User: The target is molybdopterin converting factor from Planctomycetia.

Target sequence: MKILVINNDGGGFADYVDVADGTTVAQLFERQIGATKPSHYLIRVNRQPCPADQVLREGDRISITPTKIEGAKS

Starting minibinder: SLSISEVIQLAKNRLEKEAGSVEVLRRNPPLFVRMLNRLFRKYSKYLRAEIKDGDIRAIHKSGKILLIVDIETGELTMVNAKEYDNQ

All structures and binding outcomes here are computer predictions, not measurements.

The first step makes K64Y and I68L. Binder Lys64 forms a salt bridge with target Asp15, and Ile68 rests on target Ile6. Is the predicted effect on affinity positive, negative, or null?

Advisor: Strongly negative, so the starting design remains the reference, the best so far. Leu68 still meets target Ile6, but Tyr64 only grazes target Asp15. The lost charge pair is a plausible cause, though neither substitution is isolated.

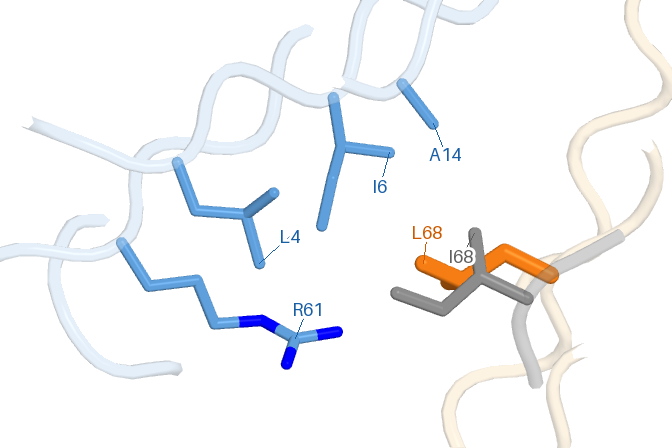
I68L beside target Ile6 and Ala14, with the old side chain gray, the new one orange and target residues blue. Dashes in these pictures mark polar contacts in a single prediction; some don't hold up in repeat predictions, and the text doesn't count them.

User: Next come K52L, E75I and V79I. Lys52 brushes target Tyr16, Glu75 hydrogen-bonds to target Asn8 and Thr65, and Val79 lies against target Phe13 and Ala14. Does the variant lose or gain affinity?

Advisor: It loses predicted affinity. Ile79 keeps valine's partners, but Leu52 has no lasting contact, and Ile75 cannot make glutamate's hydrogen bonds, probably the main cost.

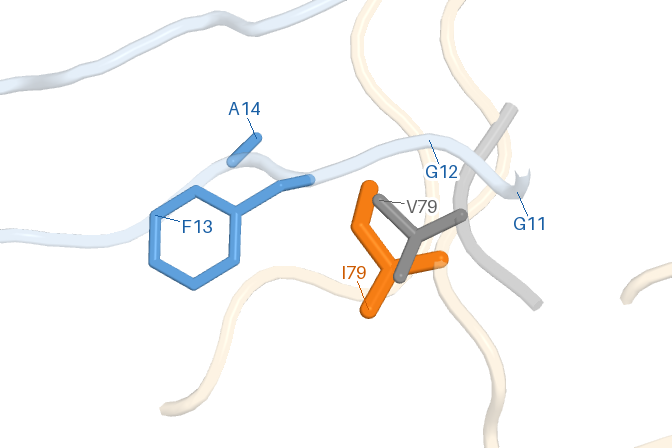
V79I near target Phe13 and Ala14.

User: Binder Thr73 has no stable contact, and Asn80 skims target Gly11 and Gly12. True or false: with T73I and N80D, the binder no longer binds as well as the reference.

Advisor: False; it is predicted to bind better and becomes the reference. Ile73 leans on target Arg44, while Asp80 still skims the glycines. Binder Glu75 gains a salt bridge to Arg44 and loses its hydrogen bond to target Asn8. Engaging both the arginine's hydrocarbon stem and its charge may explain the gain.

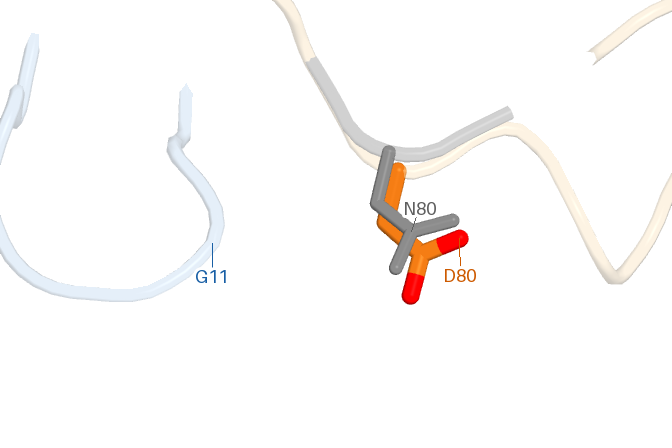
N80D beside target Gly11.

User: Met78 and Asp80 lightly touch target Gly11 and Gly12, while Val79 sits on target Phe13 and Ala14. True or false: M78V, V79E and D80H together would outperform the reference.

Advisor: False, they are predicted to underperform badly. Val78 stays peripheral and His80 meets target Gly11, but Glu79 approaches target Asp15, and binder Ile68 leaves target Ile6. Trading hydrophobic contact for repulsion between acids likely hurts.

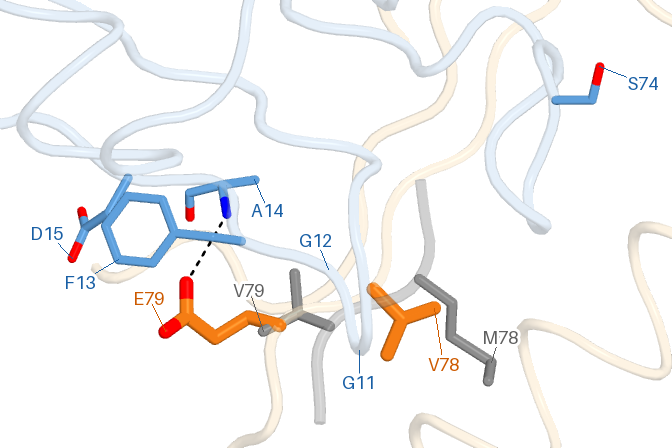
V79E and M78V along target Gly11 through Asp15.

User: I only have budget for improvements. Do Q9N, R57W and E72N together qualify? Gln9 has no regular partner, Arg57 hydrogen-bonds to target Tyr16 near target Arg61, and Glu72 packs and pairs with target Arg47.

Advisor: They don't; predicted binding goes down. Trp57 only brushes target Leu4 and Tyr16, and neither asparagine holds a contact. Losing the hydrogen bond and salt bridge seems to outweigh any relief from separating two positive charges.

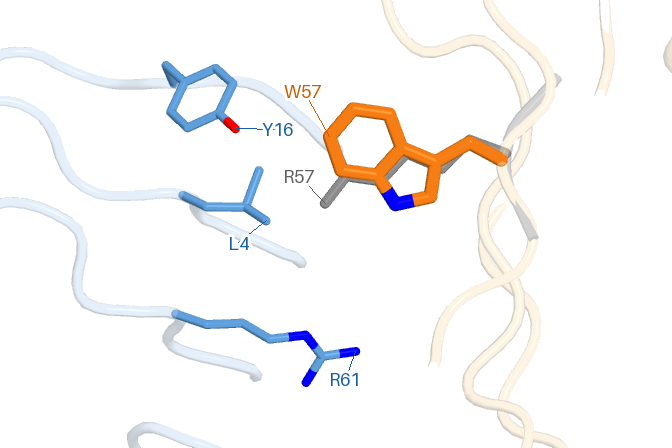
R57W near target Leu4, Tyr16 and Arg61.

User: Ile65 rests on target Ala14, and Ile68 on target Ile6. Do I65F and I68S undermine what the reference does well?

Advisor: Yes, predicted binding falls sharply. Phe65 spreads across target Leu4, Ala14 and Tyr16, but Ser68 hardly reaches Ile6 or Ala14. A small polar residue probably leaves this hydrophobic patch poorly covered, and the added ring does not compensate.

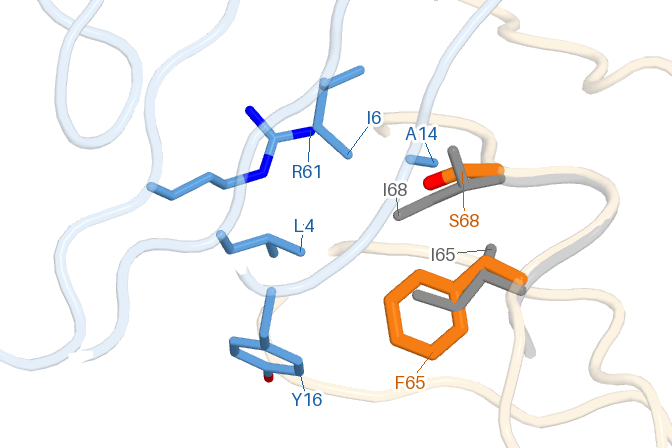
I65F and I68S facing target Leu4, Ile6, Ala14 and Tyr16.

User: The next step is K12E with I65M. Lys12, in a binder helix, has no consistent contact, and Ile65 meets target Ala14. Is the effect positive, negative, or null?

Advisor: Strongly negative in the prediction. No reliable bound arrangement emerges, so contacts cannot explain the drop.

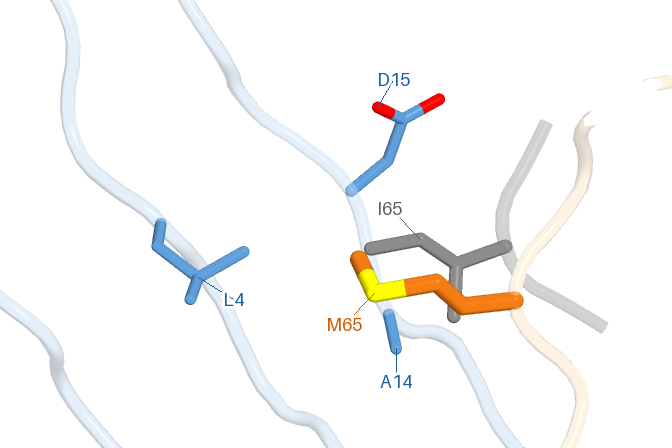
I65M near target Leu4, Ala14 and Asp15.

User: What about I65E, E72G and M78Q? Ile65 contacts target Ala14, Glu72 pairs with target Arg47, and Met78 grazes target Gly11 and Gly12. Is affinity lost or gained?

Advisor: Predicted affinity is lost. Glu65 and Gln78 make only glancing contacts, and Gly72 releases Arg47. Binder Ile68, Asp70 and Ile73 also lose packing, suggesting that the changes loosen the wider interface.

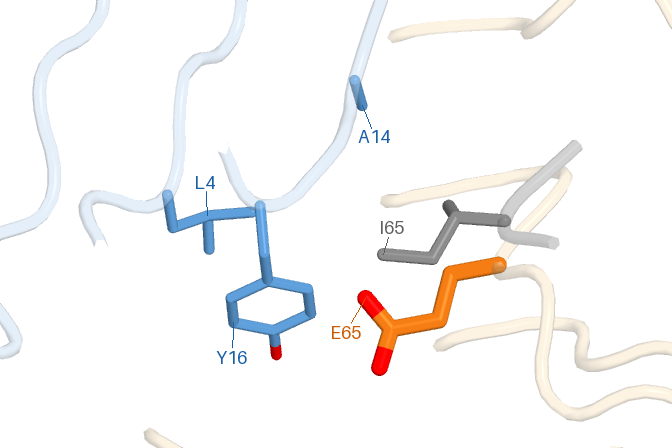
I65E near target Leu4, Ala14 and Tyr16.

User: Ile65 sits on target Ala14, Asp70 bridges target Arg47 and Arg61, and Ile73 lies along target Arg44. True or false: with I65V, D70Q and I73V, binding falls short of the reference.

Advisor: True, modelled binding is far weaker. Both shorter valines scarcely reach their partners. Gln70 meets target Ile6 but has no salt bridges, and binder Glu72 loses its own. Removing a negative charge beside the arginines is probably costly.

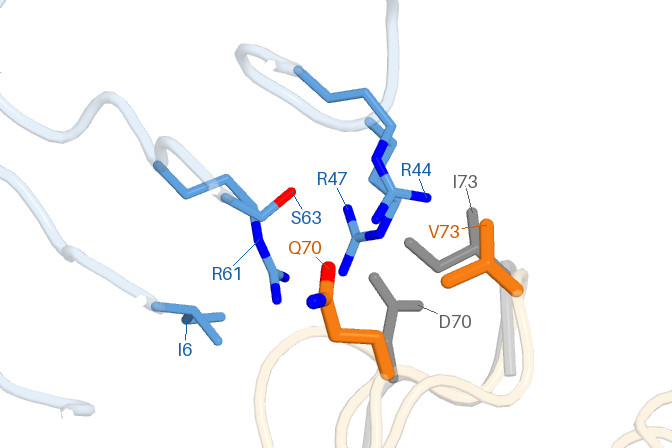
D70Q and I73V among target Ile6, Arg44, Arg47 and Arg61.

User: Lys12 lacks a target partner, Asp55 pairs with target Arg47 and Arg61, and Glu72 with target Arg47. True or false: K12H, D55P and E72D would together beat the reference.

Advisor: False, they are expected to do far worse, and no dependable complex emerges. Proline removes a charge and a backbone hydrogen-bond donor from a strand, making D55P a suspect, though there are no contacts to confirm it.

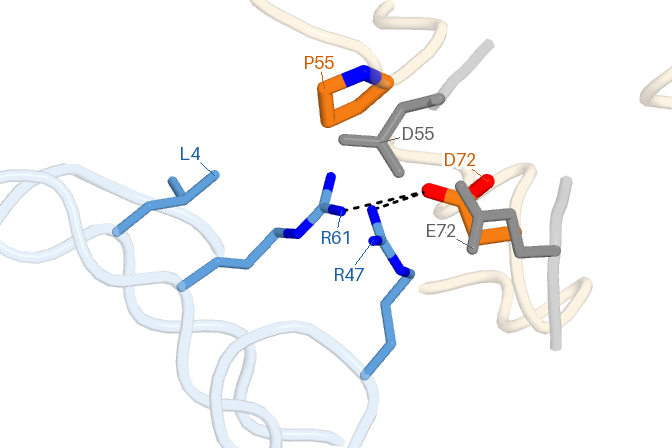
E72D and D55P near target Arg47 and Arg61.

User: Does a variant with L31F, I68L and M78Q qualify for my budget? Leu31 holds no target contact, Ile68 meets target Ile6, and Met78 skims target Gly11 and Gly12.

Advisor: It qualifies; predicted binding goes up, and all three substitutions join the reference. Leu68 covers both target Ile6 and Ala14, and the backbone of binder Asp53 gains a hydrogen bond to target Arg61. Phe31 has no lasting contact, and Gln78 remains peripheral. Leucine's shape may fit better, which would point to K64Y as the trouble in the first step.

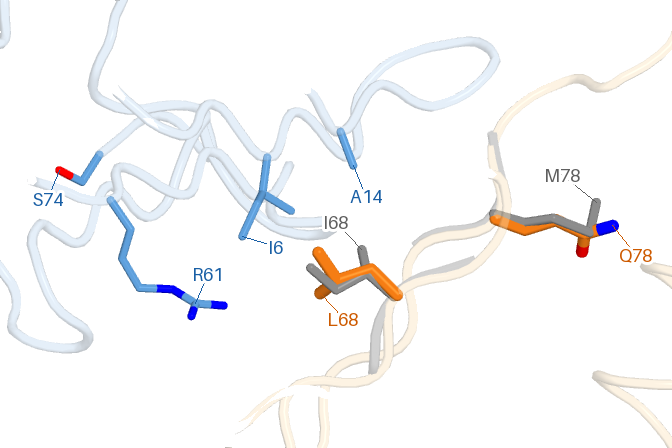
I68L and M78Q with target Ile6, Ala14 and Arg61.

User: Ile73 now lies against target Arg44 and Arg47, and Val79 against target Phe13 and Ala14. Do I73W and V79Y undermine that?

Advisor: Yes, severely, by prediction. Of those target residues, Trp73 keeps only Arg44 and Tyr79 only Phe13, while binder Leu68 slips off Ala14. The rings may be too bulky for close seating.

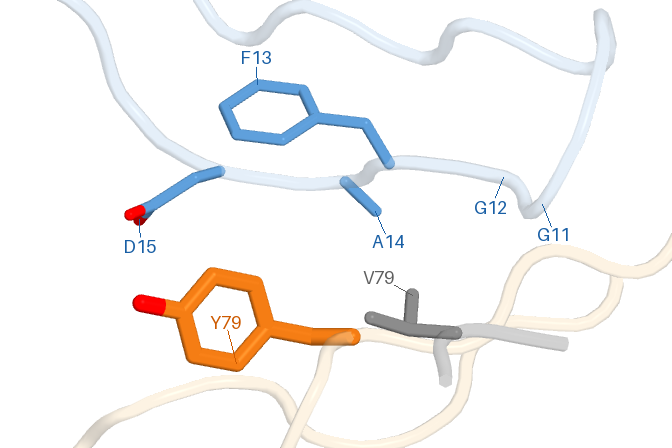
V79Y beside target Phe13, Ala14 and Asp15.

User: Consider L68F, D70A and V79A. Leu68 covers target Ile6 and Ala14, Asp70 bridges target Arg47 and Arg61, and Val79 meets target Phe13 and Ala14. Positive, negative, or null?

Advisor: Negative, with a large predicted loss and no trustworthy placement of the binder. Removing the acid while resizing two hydrophobic residues could spoil both charge pairing and fit, but their shares are unknown.

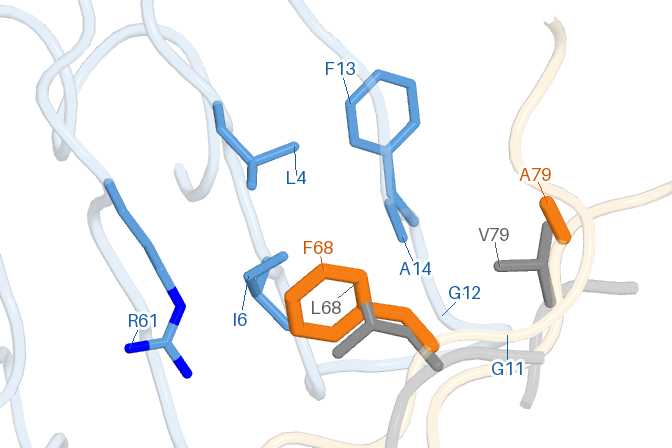
L68F and V79A near target Ile6, Phe13 and Ala14.

User: Asp55 pairs with target Arg47 and Arg61, while Glu75 pairs with target Arg44 and hydrogen-bonds to target Thr65. Do D55F and E75P lose or gain affinity?

Advisor: They lose much predicted affinity, and the bound geometry is uncertain. Plausibly the arginines need those acids, and proline may also distort the binder's strand.

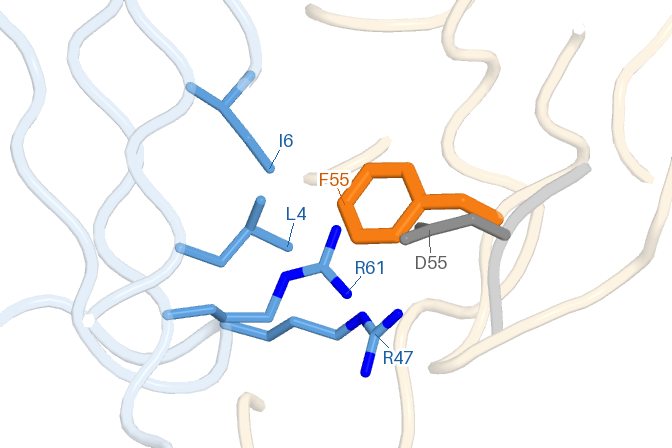
D55F, laid onto the reference's pose, near target Arg47 and Arg61.

User: Binder Pro29, Ile59 and Glu83 make no sustained target contact. True or false: with P29A, I59L and E83K, the binder no longer binds as well.

Advisor: False; predicted binding is about the same, and the reference stays. The replacements do not engage the target either, which likely explains the tie.

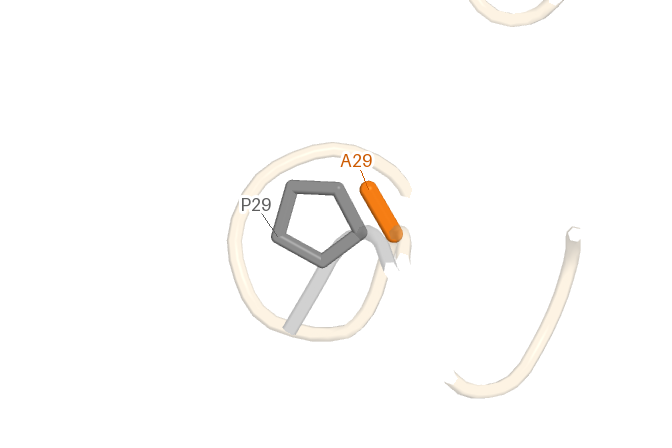
P29A, with no target residue close enough to draw.

User: Leu68 touches target Ile6 and Ala14, and Glu72 leans on target Arg47. True or false: L68I with E72N would outperform the reference.

Advisor: False, it is predicted to underperform. Ile68 keeps only target Ile6, Asn72 merely grazes target Arg47, and binder Asp53 loses its bond to target Arg61. This fits a preference for leucine, although E72N also appeared in an earlier loss.

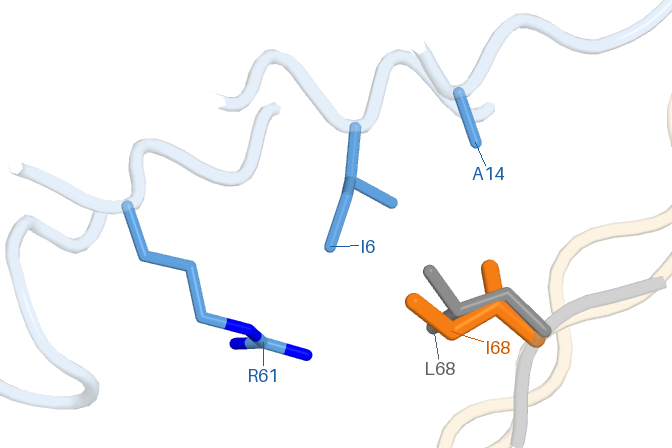
L68I beside target Ile6, Ala14 and Arg61.

User: Which design is best overall, and what does this target want?

Advisor: The best carries L31F, I68L, T73I, M78Q and N80D, and is predicted to bind far better than the start.

Final sequence: SLSISEVIQLAKNRLEKEAGSVEVLRRNPPFFVRMLNRLFRKYSKYLRAEIKDGDIRAIHKSGKILLLVDIEIGELTQVDAKEYDNQ

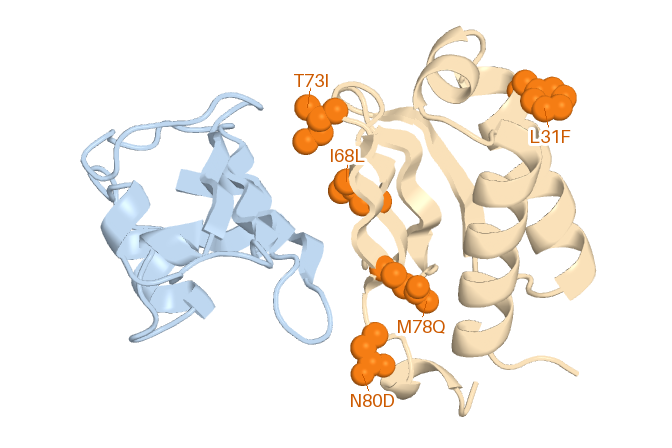
The final complex, with the target pale blue, the binder pale orange and side chains changed from the start as orange spheres.

The predictions favor acids facing the target's arginines: binder Asp55 and Asp70 for Arg47 and Arg61, Glu72 alongside Arg47, and Glu75 for Arg44. They also favor medium-sized aliphatic side chains, with binder Ile65, Leu68 and Val79 covering the target's Ile6, Phe13 and Ala14 patch, and Ile73 against target Arg44 and Arg47.

The favored design also has polar links from binder Lys64, Arg57 and Thr77 to target Asp15, Tyr16 and Asn8 respectively, plus backbone hydrogen bonds from binder Asp53 and Asp80.

Because substitutions came in groups, individual preferences remain inferences. Still, the predictions argue against removing the binder's interface acids, putting proline in its contacting strands, making positions 65, 68 or 79 polar, or crowding the interface with aromatic rings.